Side-chain chemistry of a minibinder against a NifU family protein

A protein surface that mixes hydrophobic side chains, charges and exposed backbone poses a chemical problem: a binder must displace water from it while compensating the polar groups it covers. Our example is the SUF system FeS assembly protein of the NifU family, paired with a three-helix minibinder of 91 residues. None of these binders has been made or tested, and all structures and binding effects are computed.

Target sequence: MVTESMDTNYLGDEEIYKENILDHFKNPRNFGEIKICEICHSELNPTCGDMVKIFVKLKNGNIKEAKFKGNGCAISMASASMLTEKIKGRNLKEVKKMSEREIHEMLGIHLGPVRLKCGMLSLKTLLKGIEIMEERK

Starting binder: SLEAEVNEFIRQLKADIWFLEGAVEVLEEMIAETRGKDAKKYARYKNAYDISKAQLADSQEALYVFQNAPPSSPEFQYFLEKMRRERAAAQ

Computed backbone of the complex, before any changes:
Amino acid sequence: MVTESMDTNYLGDEEIYKENILDHFKNPRNFGEIKICEICHSELNPTCGDMVKIFVKLKNGNIKEAKFKGNGCAISMASASMLTEKIKGRNLKEVKKMSEREIHEMLGIHLGPVRLKCGMLSLKTLLKGIEIMEERK
Amino acid sequence: SLEAEVNEFIRQLKADIWFLEGAVEVLEEMIAETRGKDAKKYARYKNAYDISKAQLADSQEALYVFQNAPPSSPEFQYFLEKMRRERAAAQ
């Protein structure tokens, strides 16, 4: 959580973000798999058993298609839904720079470390998947 | 200080409880809408519900302990160590 000015308005703007998180959980964007993809990787949160698998197809260094599967709490699944939406069409080099800050901004609510770790699972999965692909050739 | 650290954990717990209470409420509706109608969605929502309920109960217990138990007590020290570990693991 870097220099974000927390309005401390837990009753106002955060309600909108909470509703958006629950919407992404109930109506996940990009839920599914890609049969042939450059990035296909899964991670498990050993504390609670949340699992996310991310599929990415690349074209000319850009993310052409992104999908995910998984099972877990609302935060981890919503984060994967939001992340796969945000990375479509973006250059892989830009995506590799994404950090905890981007996850905080996506979620838009102040959460304790455990819920934040749930939100980070999607990005961790993506970044590790990129690393593995790059090591392959 | 310990007092400042615990007060910050209390603030974090209150925020988590606020979110989890909302999540549990929505998940109850989603479970009701899918029970007997969509087995895959029902299973996913039930799993998320069970996880959220467990997290809510744990957060409520931690909050109660920080607010009511002496710092020297085993339960206070248990949650203090747990929250410190979780904070460290988040980085």

Each candidate is compared with the parent, meaning the best design so far. Mutations are always in the binder, and target residues are identified as such.

Candidate 1. Introducing L20D+Q55D is predicted to raise binding to the target. L20 in helix 1 and Q55 in helix 2 only graze target R115, whereas D20 forms a salt bridge with it and D55 rests against it. Binder I51 also gains contact with target C73. Negative charge near the arginine plausibly helps, though neither aspartate can take sole credit. Both are carried forward.

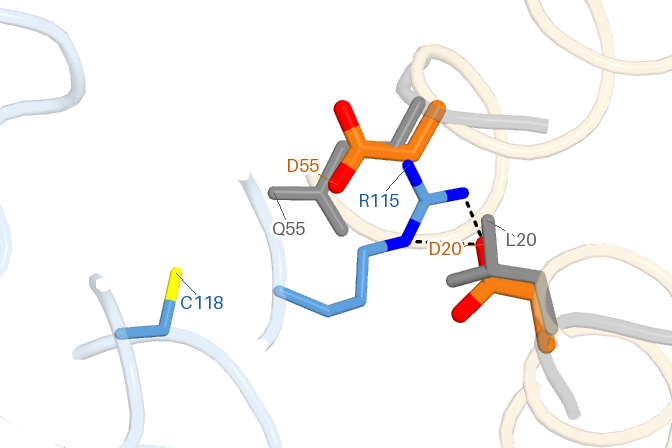
L20D+Q55D near target R115 and C118, with old side chains in gray, new ones in orange and target residues in blue. The close-ups each come from a single predicted structure, whose polar contacts are dashed; the description keeps to bonds found in a majority of the models.

Candidate 2. What F19N+R87E does to predicted binding is reduce it sharply. In the parent, F19 of helix 1 nestles among target K18, I21, L22, A74, I75, I109 and L111, while R87 of helix 3 hardly reaches target P113. The variant cannot be placed reliably on the target. A small polar amide in that largely hydrophobic pocket is the likelier cause, but the mutations are not separated. The parent stays.

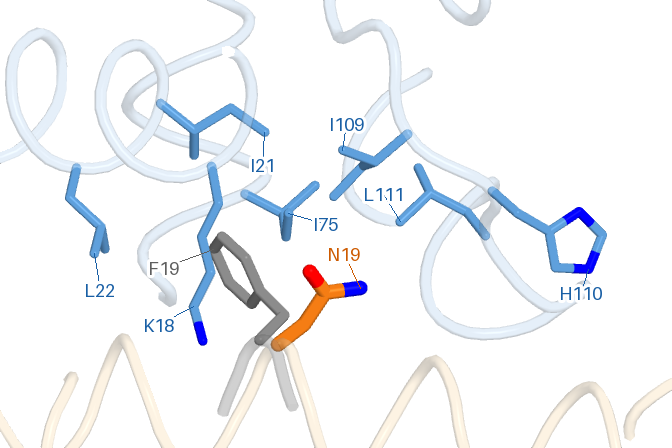
F19N among target K18, I21, L22, I75, I109 and L111.

Candidate 3. With Q12D introduced, the modelled affinity rises. Q12 in helix 1 lies against target G112; aspartate keeps that contact and adds a hydrogen bond to target H110, which binder A15 now touches too. The shorter side chain seems to hold an acceptor at a suitable distance from the histidine. This becomes the parent.

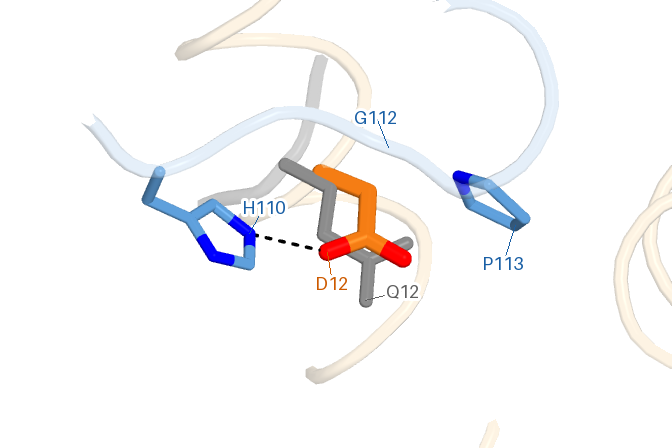
Q12D beside target H110, G112 and P113.

Candidate 4. For the D20H variant, computed affinity falls steeply. The salt bridge to target R115 gives way to a glancing contact, and binder F19 loses target L111. A new bridge from binder D55 to the arginine does not compensate. A bulkier, mostly neutral ring apparently suits this spot poorly, and the parent keeps D20.

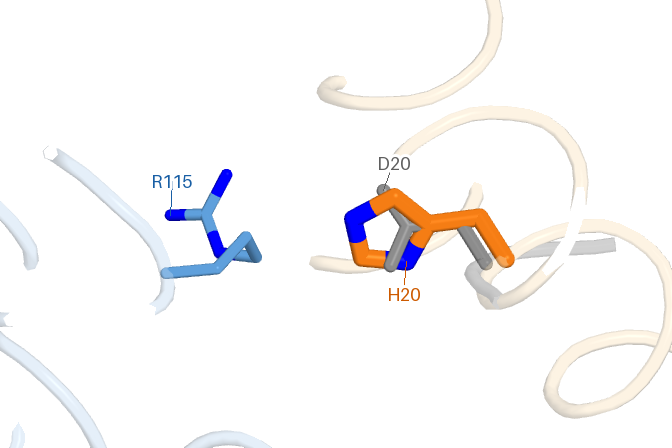
D20H next to target R115.

Candidate 5. Introducing Y45F+S52D, both in helix 2, is expected to strengthen binding. Position 45 leans on target F25 with or without its hydroxyl. S52 has no lasting partner, but D52 meets target C73 and hydrogen-bonds to the backbone of target A74. Binder D55 gains a backbone hydrogen bond with target R115, while binder M30 leaves target F25. Pairing a carboxylate with a backbone amide could explain the gain, although Y45F may contribute. Both are kept.

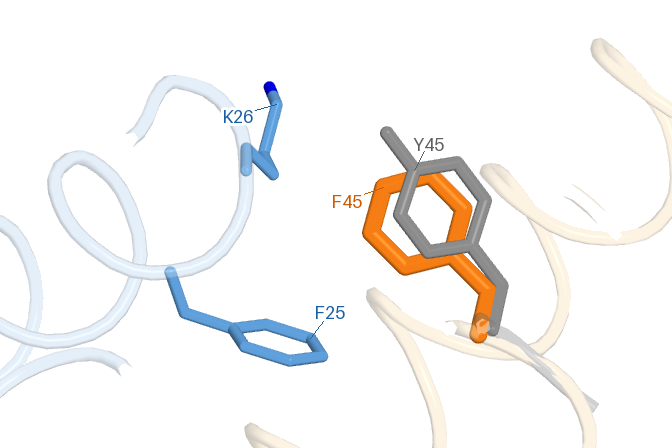
Y45F beside target F25 and K26.

Candidate 6. What S59Y does to modelled binding is reduce it. S59 in helix 2 hydrogen-bonds to target R115, whereas tyrosine merely brushes target V114 and R115. The arginine trades its salt bridge with binder D16 for bridges with binder D52 and D55, and binder F19 loses target L111. The large ring probably disturbs this polar network, and the mutation is dropped.

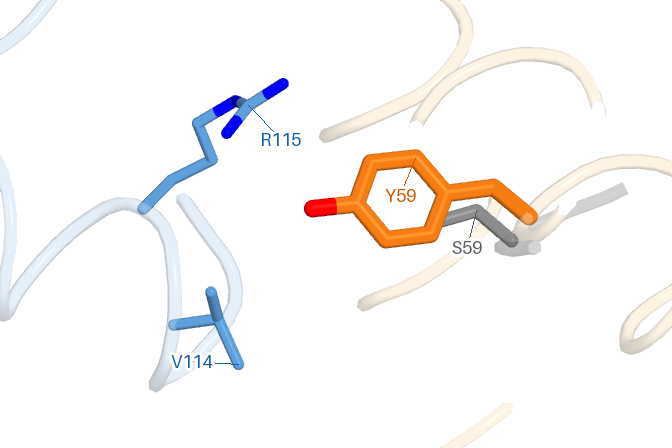
S59Y near target V114 and R115.

Candidate 7. With D16H+A89L introduced, predicted affinity falls a long way. D16 in helix 1 both bridges to target R115 and hydrogen-bonds to the backbone of target G112; histidine only rests against the arginine. In helix 3, L89 turns a faint contact with target K117 into a backbone hydrogen bond, but packing with target L111, N71 and C73 is lost elsewhere. Removing the carboxylate is a plausible, unisolated cause. Neither mutation is kept.

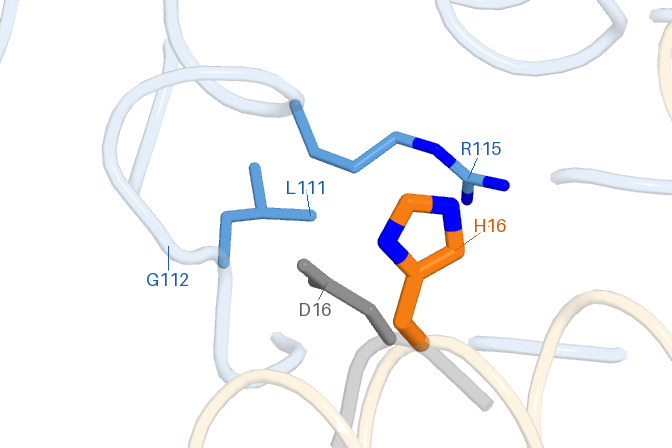
D16H beside target L111, G112 and R115.

Candidate 8. For D20L+D55A+A90Y, computed affinity rises. A90, in the binder's terminal loop, touches only target P113. Tyrosine spreads across target E100, P113, L116 and K117 and hydrogen-bonds to target E100 and H104. Meanwhile L20 lies against target R115, A55 scarcely reaches it, and the arginine loses its salt bridges or hydrogen bonds with binder positions 16, 20, 55 and 59. The new aromatic surface may outweigh those losses; evidently the acids at 20 and 55 are dispensable in this combination. All three mutations enter the parent.

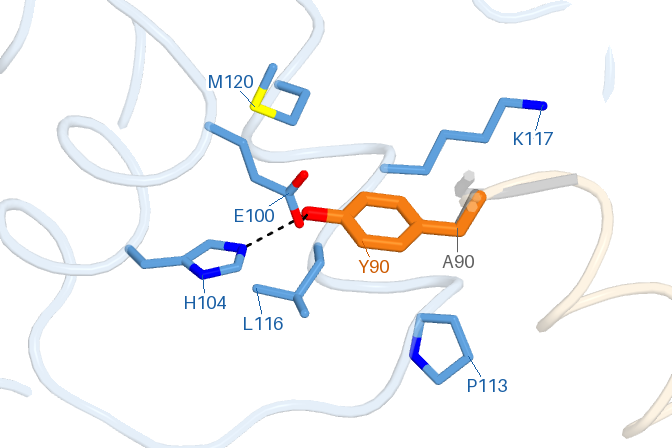
A90Y among target E100, H104, P113, L116 and K117.

Candidate 9. Introducing A23Q is predicted to lower binding greatly. A23 in helix 1 lightly touches target L22 and A74, and glutamine presses against both. However, binder R44 loses target F31, and binder I51 loses target G72 and C73. The longer side chain may act as a wedge, gaining local contact while displacing its neighbors. Alanine stays.

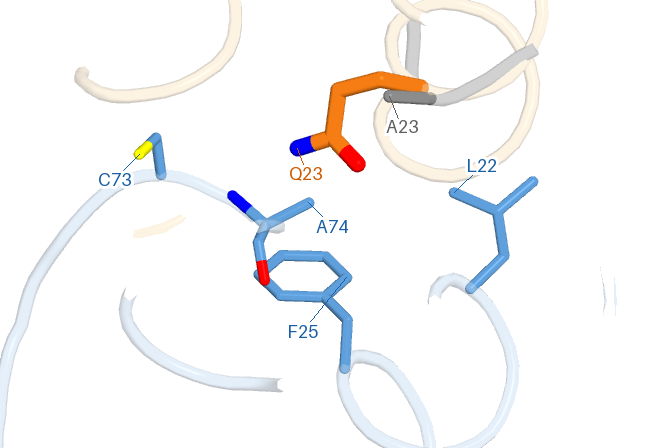
A23Q near target L22, F25, C73 and A74.

Candidate 10. What F19I+A23G+D52T does to expected binding is weaken it severely. I19 remains in the hydrophobic pocket and touches target K18, but misses target A74 and L111. G23, like alanine, makes only marginal contact, and T52 gives up the hydrogen bond to the target A74 backbone. Poorer pocket filling, a helix loosened by glycine and the missing carboxylate could each contribute. The parent is unchanged.

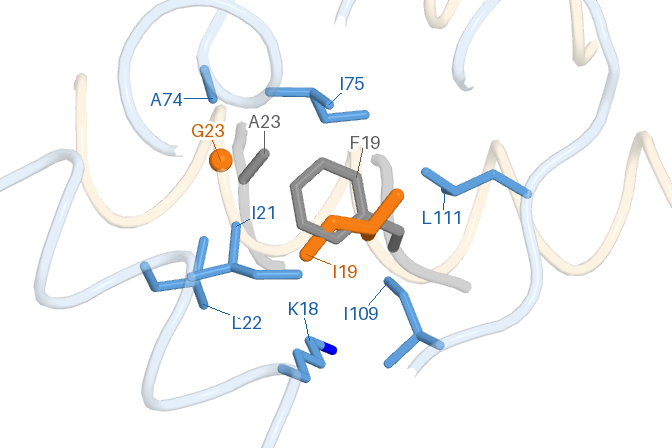
F19I+A23G with target I21, L22, A74, I75, I109 and L111.

Candidate 11. With D16S+L20F introduced, modelled affinity drops sharply. Serine lacks the hydrogen bond from D16 to target G112 and only skims target R115, while F20 lies against that arginine as leucine does. Binder F19 and N47 also lose target L111 and N71, respectively. Serine may be too short to replace aspartate, though crowding by phenylalanine is also possible. Both are discarded.

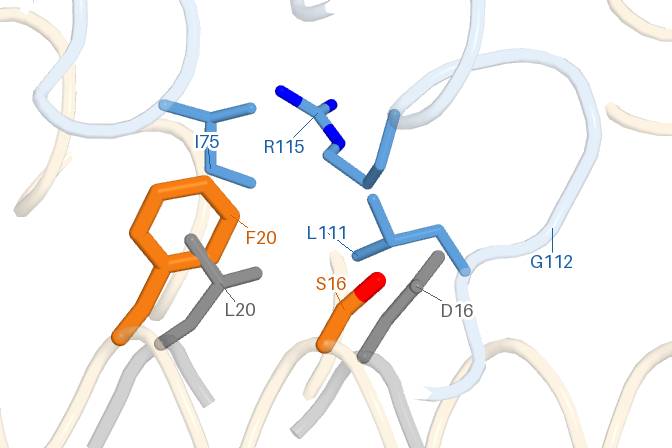
D16S+L20F near target I75, L111, G112 and R115.

Candidate 12. For the I51L variant, predicted affinity stays about level. Either isomer in helix 2 covers target G72 and C73, suggesting that this contact tolerates a change in branching. Binder Y90 picks up target M120 without evident benefit. The parent retains isoleucine.

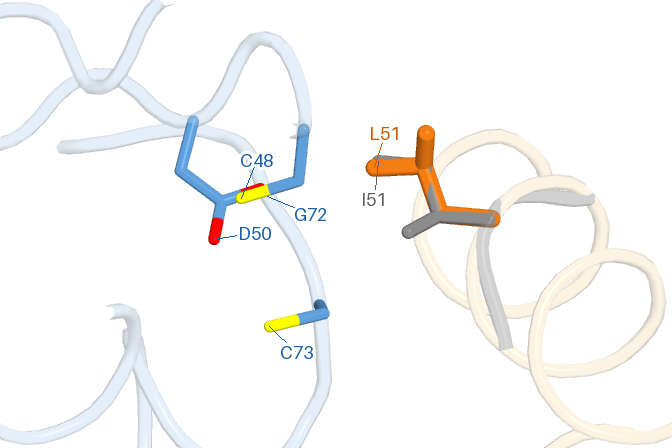
I51L beside target C48, D50, G72 and C73.

Candidate 13. Introducing D12S+M30D+E86I is expected to lower binding. S12 loses the hydrogen bond to target H110. The other changes look locally useful: D30 in helix 1 adds a salt bridge to the existing contact with target K26, and I86 in helix 3 reaches target P113 as well as V114. Elsewhere, binder Y90 loses its hydrogen bond to target H104, and binder R44 leaves target F31. The losses seem to dominate, although no single mutation can be blamed. None is kept.

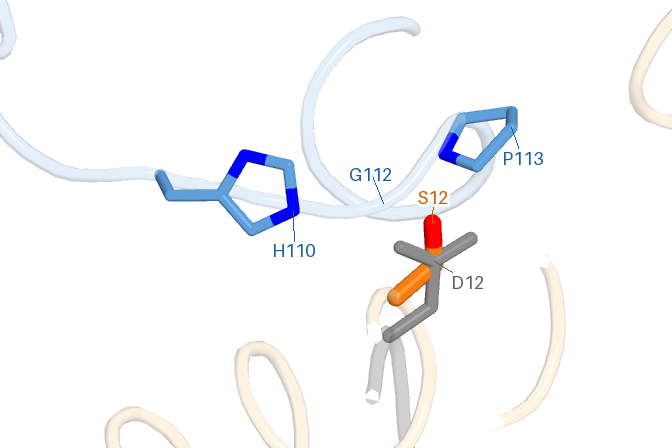
D12S beside target H110, G112 and P113.

Candidate 14. What D52I does to computed binding is reduce it drastically. Isoleucine still touches target C73, but its side chain cannot hydrogen-bond to the backbone of target A74. Binder L20 also parts from target R115. This single mutation supports the inference that position 52 needs an acceptor, since covering a backbone amide with hydrocarbon leaves it unsatisfied. D52 remains.

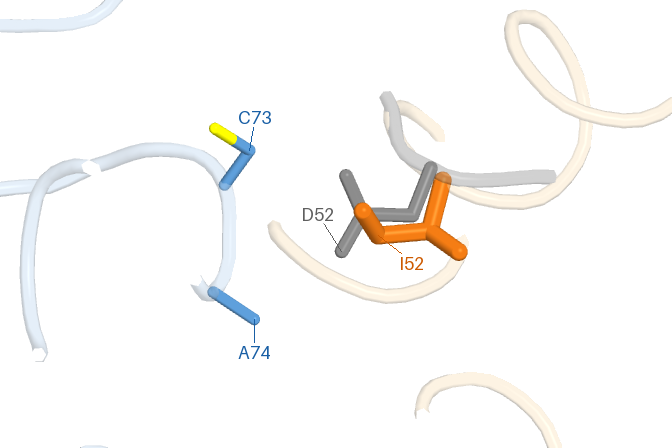
D52I next to target C73 and A74.

Candidate 15. With L27S introduced, predicted affinity rises. L27 in helix 1 sits against target F25, which serine hardly touches, so the local contact does not explain the gain. Binder V26 now reaches target F25, however, and binder F45 reaches target K26. Removing bulk may let these neighbors settle closer. The mutation is carried forward.

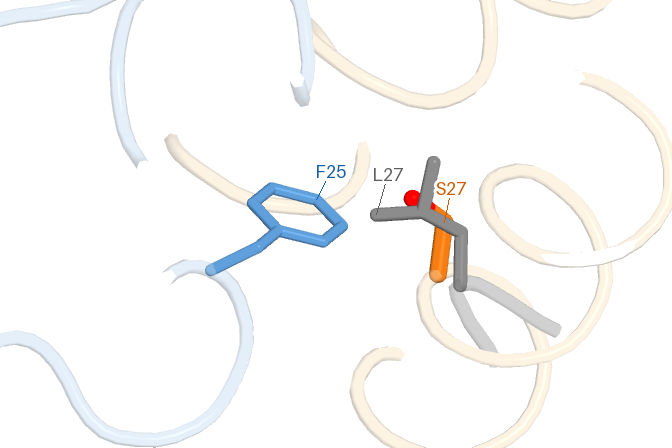
L27S beside target F25.

Candidate 16. For D52L+Y90K, modelled affinity falls far below the parent's. No dependable bound arrangement emerges, so the new contacts are unknown. Leucine lacks the acceptor that D52 offers the target A74 backbone, and lysine replaces the ring lying across target E100, P113, L116 and K117 with a flexible, charged chain. Either could be costly, and the parent stands.

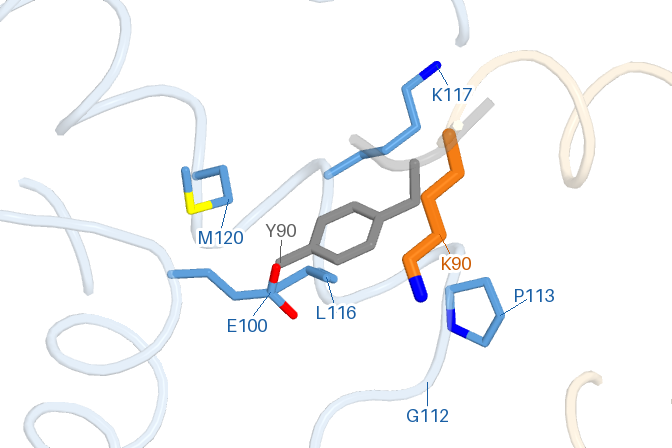
Y90K among target E100, P113, L116, K117 and M120.

The best design overall is candidate 15, which differs from the start by Q12D+L27S+Y45F+S52D+Q55A+A90Y, with position 20 back at leucine. Its interface is modelled with confidence, and its predicted binding is far better than that of the starting binder.

Final binder: SLEAEVNEFIRDLKADIWFLEGAVEVSEEMIAETRGKDAKKYARFKNAYDIDKAALADSQEALYVFQNAPPSSPEFQYFLEKMRRERAAYQ

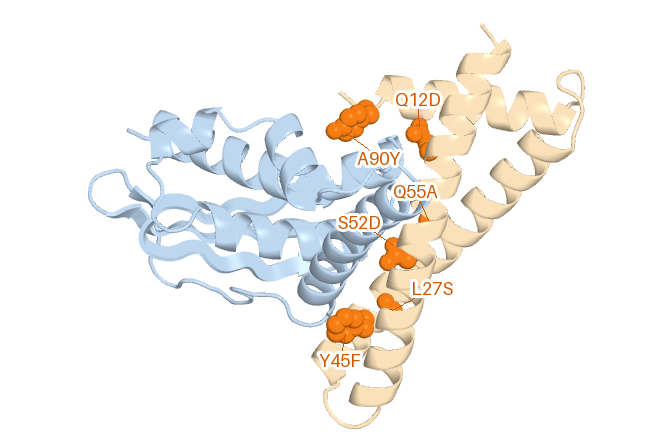
The whole final complex, with the target in pale blue, the binder in pale orange and side chains that differ from the start as orange spheres.

The predictions favor a binder that combines aromatic packing with well-placed acceptors. F19 fills the hydrophobic pocket around target I21, L22, I75, I109 and L111, with binder W18 alongside, and Y90 covers the patch around target P113 and L116. D12 pairs with target H110, while D16 and D52 engage the target backbone at G112 and A74. Single mutations support the aspartates at 12 and 52; the case for D16, F19 and Y90 rests on combined changes. Binder V26 and F45 supply hydrophobic contact with target F25, and either isoleucine or leucine serves at 51.

The predictions also favor small side chains at binder positions 23, 27 and 59: alanine at the first and serine at the others. Beside target R115, binder position 20 carries aspartate or leucine in improved designs, whereas histidine fares badly. The changes they disfavor are added bulk at those small positions, loss of the aromatic rings at 19 and 90, and replacement of an aspartate that meets the target backbone with a side chain that fails to keep its hydrogen bond.